Nanobody variants against sporulation protein YqfC

The target is sporulation protein YqfC from Eubacteriales: MKKDMKDKKKEWVLGVMSSLEVPQETVLDIPIISFIGNREIAIENFISIVQYEEDIIRLNTTCGELAIEGKNLEAKSMDSEQIHIKGKIQSVSYGQKG

The starting nanobody, numbered sequentially like the target, is: QVQLVESGGGLVQAGGSLRLSCAASGSISRKNLRGWYRQAPGKQRELVATINILGDTYYADSVKGRFTISRDNAKNTVYLQMNSLKPEDTAVYYCRHLGWVGGILHRYWGQGTQVTVSS

Folding the sequences together gives this model.
Amino acid sequence: MKKDMKDKKKEWVLGVMSSLEVPQETVLDIPIISFIGNREIAIENFISIVQYEEDIIRLNTTCGELAIEGKNLEAKSMDSEQIHIKGKIQSVSYGQKG
Amino acid sequence: QVQLVESGGGLVQAGGSLRLSCAASGSISRKNLRGWYRQAPGKQRELVATINILGDTYYADSVKGRFTISRDNAKNTVYLQMNSLKPEDTAVYYCRHLGWVGGILHRYWGQGTQVTVSS
């Protein structure tokens, strides 16, 4: 179940990346960000959490530090491969590493 | 399941240094985020610094370049080295431990240690 969904997401991303001529090795380490409206965000292939507050969650990724800003942010689930955050999402941005 | 004990606070003159320690005991998960927060009288608690198991750090702008967070995983202890202290750093300093066990977040706070910086 979880393996099948992850494999499907990888296949879709690899397909898009191939049409853009991006190396597939990069895709396997690159973060995959999914939204459900402005109320839920999932990040796959993150490296680590560096900040966790109700108004901001910061993650290290191979593409830099990913900042999720909002209100009442909470990780509803997390494993070694992905984190699912709910709340009012106001912005998502890459920044310099802290 | 996790108990936190802060130490190292005290009174110091402006320009001086202090090192805070936060020892954690109990069931320490591999996935954790440790941090220091502070609360001055009449103000809201604010983030000072965080560190994860990989050593990645984040610092509040007000302390960058003066404070250093570090960890000793063998002792389950995090430290806050505070250099070039200013009267504005006067606060109760709290350590926080966030641990994820089976994807479930567990939050723990220490009791706090007073830091007073005299002018």

All structures and outcomes here come from computer prediction, and none is measured.

What does L54->V/Y58->R do to the starting nanobody? Predicted binding is weaker. In CDR2, L54 only grazes target I47 and S48, and valine makes no lasting contact. Binder Y58 lies against target Q51 and R58 and hydrogen-bonds to the latter. The replacement arginine reaches target V50 and forms a salt bridge with E65, but also brings a positive charge close to target R58. Repulsion may outweigh the new bridge, though either swap could contribute. The starting design remains the parent sequence, the best so far and the base for further swaps.

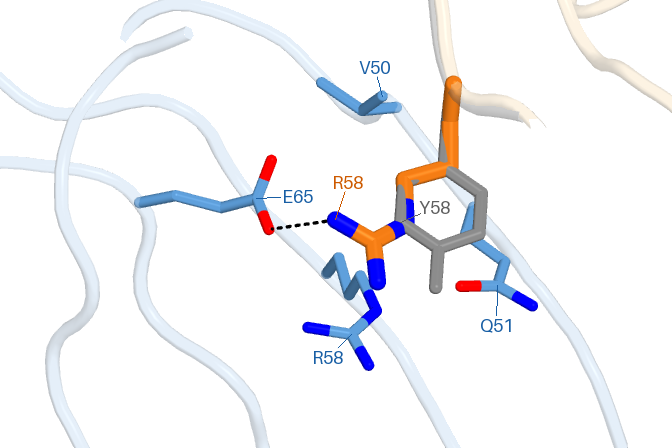
Y58->R near target V50, Q51, R58 and E65, with the old binder overlaid on the new pose, the old side chain gray, the new one orange and target residues blue. Dashes in these pictures mark polar contacts in a single prediction; some don't hold up in repeat predictions, and the text doesn't count them.

How does D56->K/Y58->F fare? It is predicted to bind much more weakly and is set aside. In the parent sequence, CDR2 residue D56 hydrogen-bonds to target S48 and N60. Lysine reverses its charge, while phenylalanine removes the hydroxyl from binder Y58. The variant has no reliable modelled pose, so the loss of these polar contacts is only an inferred cause.

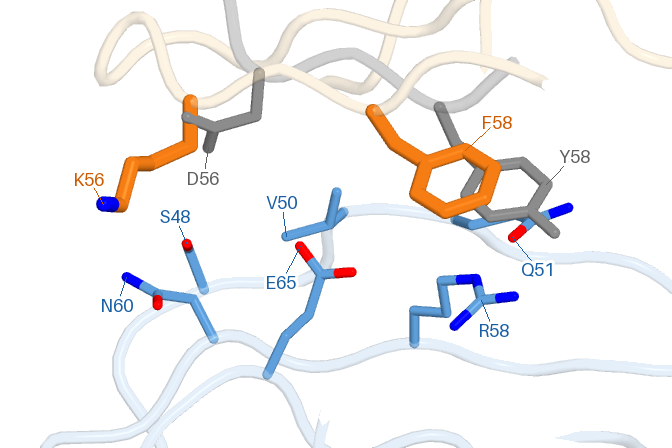
D56->K/Y58->F beside target S48, V50, Q51, R58, N60 and E65.

What about K31->T/D56->S/G103->Y, with a swap in each CDR? This variant comes out behind in the prediction, and its placement is uncertain. Binder K31 rests on target S80 in the parent sequence, and G103 brushes target S77 and M78. Serine may be too short to replace D56's hydrogen bonds, and tyrosine may crowd CDR3, but the effects cannot be separated.

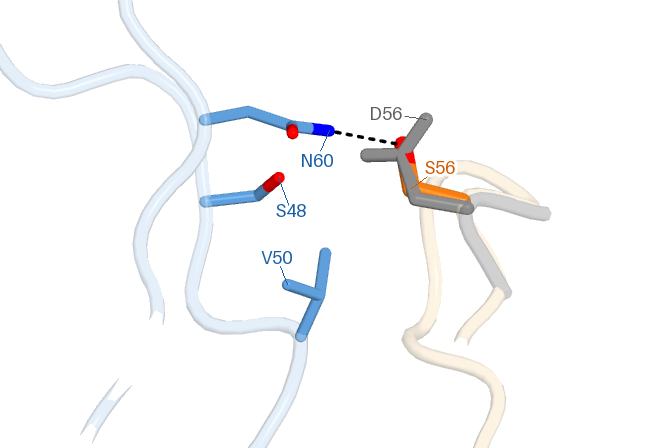
D56->S with target S48, V50 and N60.

What happens with L33->S/R107->N? The pair is expected to reduce affinity sharply, and no dependable pose emerges. CDR1 residue L33 sits against target I49, V50 and Q51, whereas R107 in CDR3 hardly reaches target Y52. Trading leucine for a small polar serine plausibly strips away useful hydrophobic packing, although that swap is not tested alone.

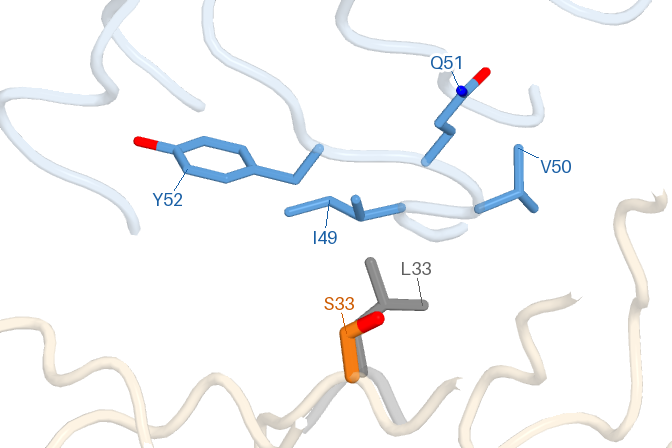
L33->S near target I49, V50, Q51 and Y52, with the variant superimposed on the earlier pose.

How does R34->M/I104->P compare? It is predicted to bind more tightly and becomes the parent sequence. Neither old side chain holds a steady target contact, nor does M34 in CDR1, and P104 only skims target K76 and S77. The gains appear nearby in CDR3. Binder W100 now hydrogen-bonds to the backbone of target A75 and leans on S77, and binder G103 forms a backbone hydrogen bond with target M78. Proline may favor a loop shape that fits this strand, though methionine could share the credit.

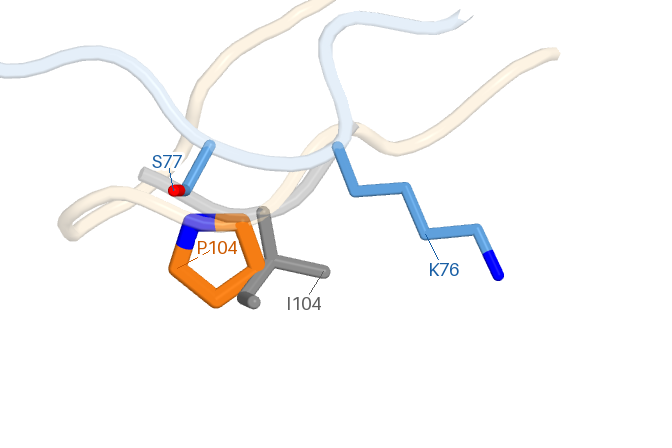
I104->P next to target K76 and S77.

What is the effect of L105->Y in CDR3? Predicted binding is far weaker, so the parent sequence stays. Leucine contacts target Y52 and K76, and its backbone hydrogen-bonds to that of K76. Tyrosine keeps Y52 but trades K76 for E74, while binder W100 loses its contacts with target A75 and S77. The large ring seems to disturb how the loop sits.

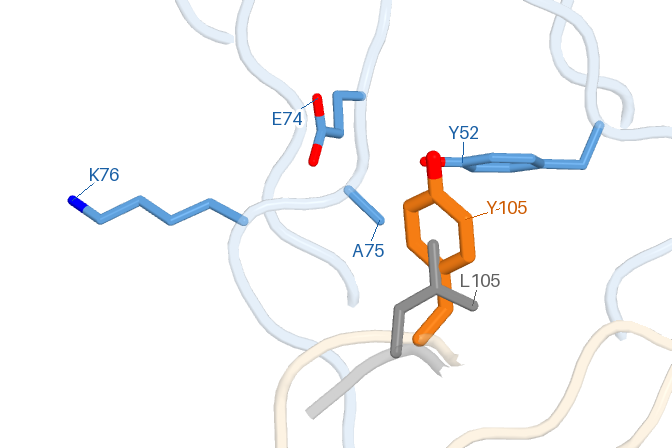
L105->Y among target Y52, E74, A75 and K76.

Where does D56->G/Y58->E land? It falls far behind in the prediction, with no trustworthy pose. Glycine has no side chain to bond with target S48 and N60. Glutamate might seem a good partner for target R58, but it gives up the ring that covers target Q51 and R58 and could bring a negative charge near target E65. Either swap may be responsible.

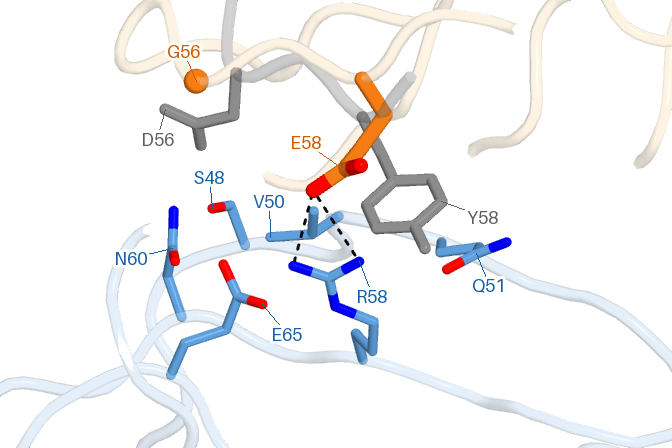
D56->G/Y58->E beside target S48, V50, Q51, R58, N60 and E65.

What does G103->K do? It is expected to hurt binding and is not kept. The glycine's backbone hydrogen bond to target M78 disappears, and lysine finds no stable partner. Binder K31 also leaves target M78, and W100 loses target Y52 and its bond to A75. Glycine's small size and backbone freedom probably let CDR3 lie close to the target here.

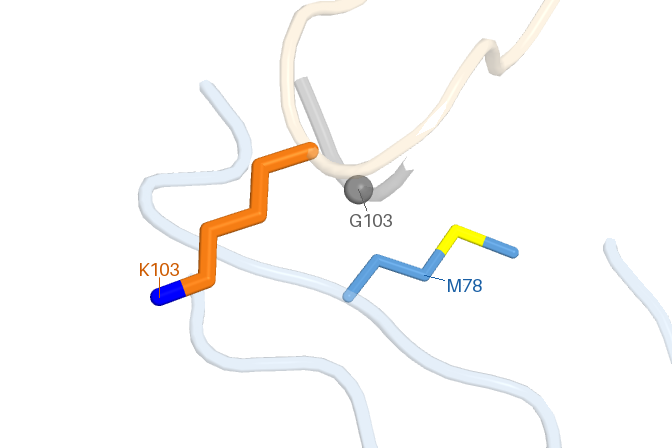
G103->K with target M78.

And L105->P? This swap is expected to enhance affinity and is carried forward. Proline stays against target Y52 but, having no backbone NH, gives up the hydrogen bond to K76. Binder G102 gains a backbone bond with target M78, P104 settles on target K76, and Y58 reaches target V50. Meanwhile binder K31, L33 and W100 lose contacts with target M78, I49 and A75, respectively. With gains and losses mixed, the contacts alone do not explain the result. Adjacent prolines may stiffen the loop in a useful shape, without tyrosine's bulk.

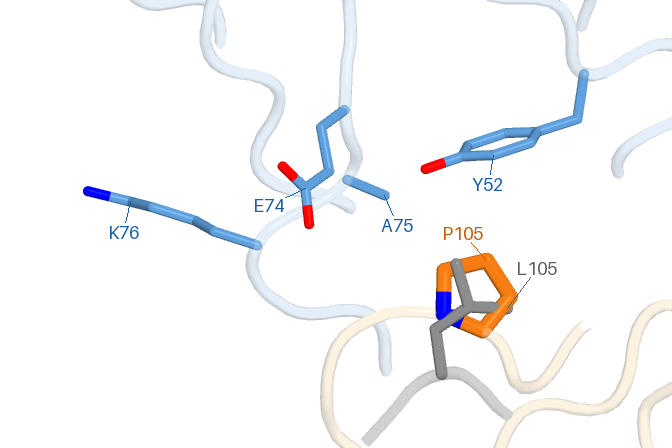
L105->P among target Y52, E74, A75 and K76.

How does N52->V/G103->L perform? It is predicted to bind much more weakly, and the model cannot place it with confidence. In CDR2, N52 hydrogen-bonds to target S48 and the backbone of I49, which valine's side chain cannot do. Binder G103 lightly touches target A75 through M78 in this parent sequence, so leucine may add crowding to the lost bonds.

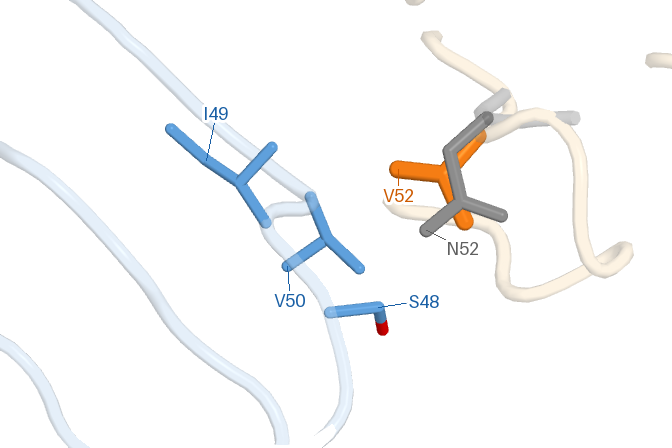
N52->V near target S48, I49 and V50, with the variant superimposed on the earlier pose.

What follows from R96->A/L98->Y in CDR3? A large drop in affinity is predicted. Binder R96 forms a salt bridge with target E53 and a hydrogen bond to the backbone of Y52, and alanine keeps neither. At binder position 98, tyrosine rests on target Y52 just as leucine does. The missing arginine is the visible loss, but the larger ring may carry its own cost.

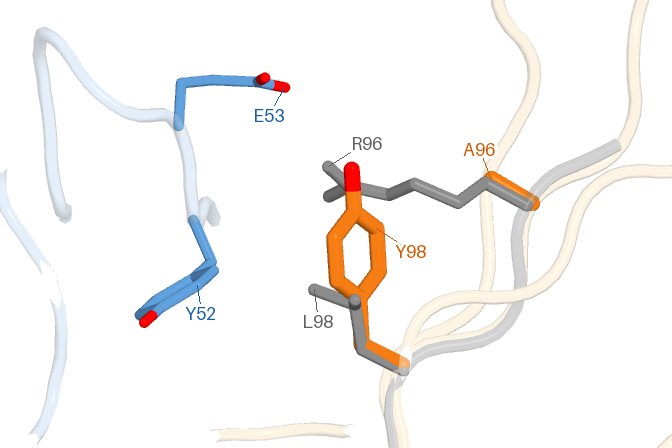
R96->A/L98->Y facing target Y52 and E53.

What about D56->L/Y58->R? Predicted binding is again much weaker, and the pose is unresolved. Leucine resembles aspartate in shape but cannot hydrogen-bond to target S48 and N60. Arginine replaces a ring that now spans target V50, Q51 and R58, and it may again meet a like charge there. Both changes plausibly work against CDR2.

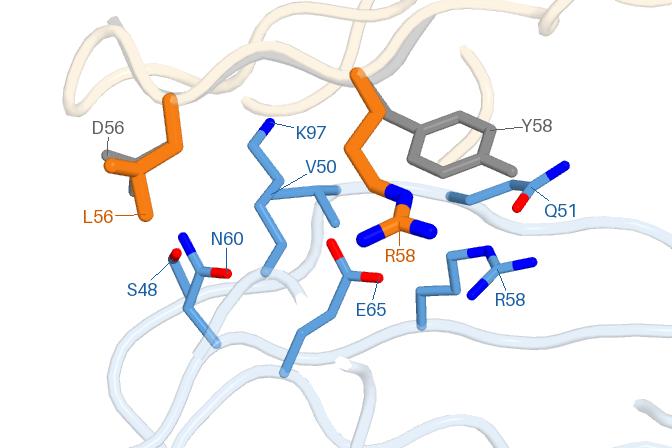
D56->L/Y58->R near target S48, V50, Q51, R58, N60, E65 and K97, with the variant superimposed on the earlier pose.

What does R96->V do by itself? It is expected to reduce affinity, leaving the parent sequence unchanged. Valine loses both the salt bridge to target E53 and the bond to target Y52. CDR3 rearranges: W100 moves from target Y52 to D79, G103 bonds with the backbone of target M78, and P105 meets target A75. These contacts apparently do not compensate, and this single swap supports the value of arginine's reach and charge.

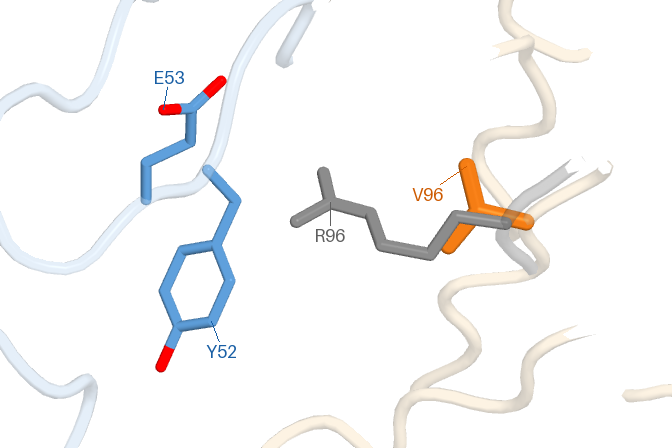
R96->V facing target Y52 and E53.

How does R30->S/I53->S/W100->F turn out? It comes out ahead in the prediction and becomes the parent sequence. Binder positions 30 in CDR1 and 53 in CDR2 have no steady target contact before or after. In CDR3, phenylalanine keeps tryptophan's contacts with target I49 and M78 but drops Y52. A smaller ring may sit more easily on these hydrophobic residues, yet no new contact explains the gain, and the serines could act indirectly.

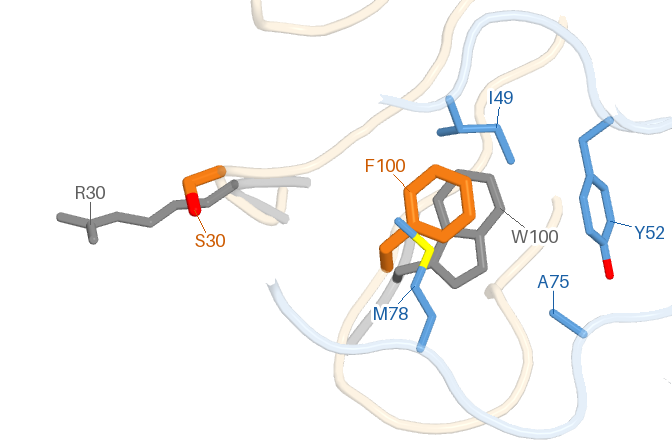
R30->S/W100->F, shown with target I49, Y52, A75 and M78.

What comes of K31->N/F100->Y? Predicted binding is stronger, and both swaps are kept. Binder K31 only grazes target D79 and S80, and asparagine grazes S80 alone. Y100 holds on to target I49 and M78 and extends to D79. Binder G103 regains its backbone bond to target M78, and P105 rests on target A75. Tyrosine may suit a spot where hydrophobic surface meets a polar loop, though its share is not isolated.

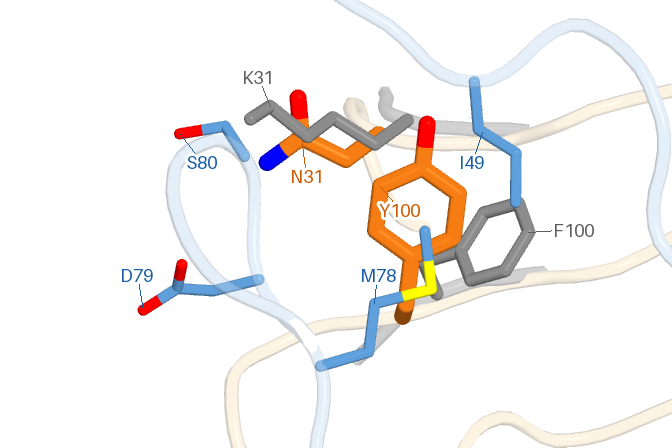
K31->N/F100->Y beside target I49, M78, D79 and S80.

What does G103->K/R107->P bring? It is expected to hurt binding, so the parent sequence stands. Lysine again breaks the backbone bond to target M78 and merely brushes K76, S77 and M78. Proline gives up binder R107's faint contacts with target Y52 and E74. Binder P105 picks up target M78, apparently to little benefit. The result agrees with G103->K alone, although P107 may contribute.

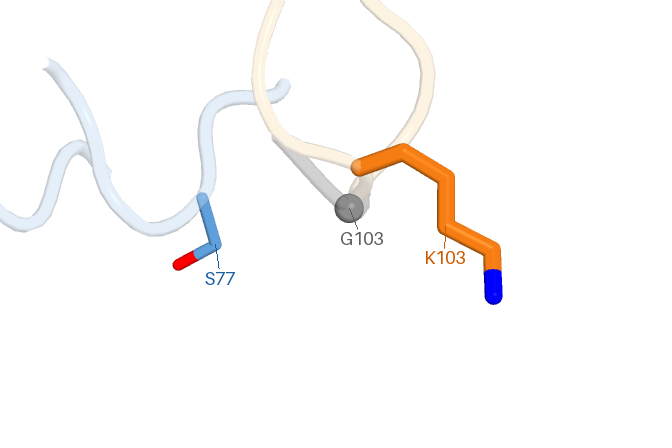
G103->K next to target S77.

The best design carries R30->S/K31->N/R34->M/I53->S/W100->Y/I104->P/L105->P. It has a confidently modelled interface and is predicted to bind far more tightly than the starting nanobody: QVQLVESGGGLVQAGGSLRLSCAASGSISSNNLMGWYRQAPGKQRELVATINSLGDTYYADSVKGRFTISRDNAKNTVYLQMNSLKPEDTAVYYCRHLGYVGGPPHRYWGQGTQVTVSS

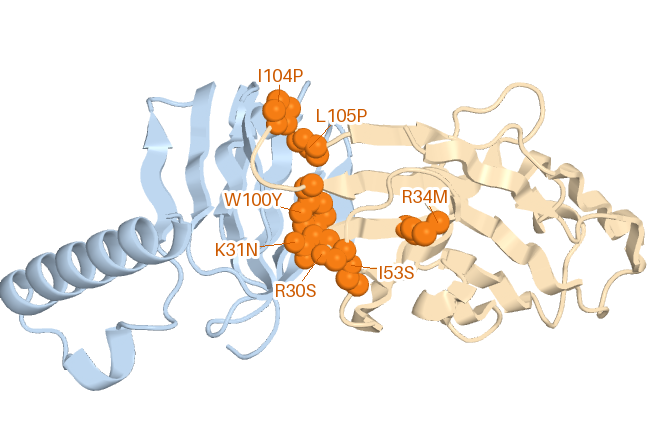
The final complex, with the target pale blue, the binder pale orange and side chains that differ from the start as orange spheres.

The predictions favor a binder that meets the target strand from S48 to E53 with both hydrogen bonds and hydrophobic packing. They favor keeping binder N52 and D56 as polar partners for target S48, the I49 backbone and N60, L33 against target I49 to Q51, and Y58 across target V50, Q51 and R58, although these positions are changed only in combinations. Binder R96 supplies a long, positive partner for target E53. Binder Y37, L47 and T50 contact target E53, Q51 and V50, respectively, but are never varied.

Along target A75 to D79, the predictions favor a compact CDR3. Binder Y100 lays an aromatic ring on target I49, M78 and D79, G102 and G103 bond to the M78 backbone, and P104 and P105 fit against target K76, A75 and Y52, which binder L98 also covers. The changes to avoid are those that remove CDR2's hydrogen bonds, shrink L33, replace R96 with a short nonpolar residue, place a positive charge beside target R58, or put a bulky side chain at binder position 103 or a large ring at 105.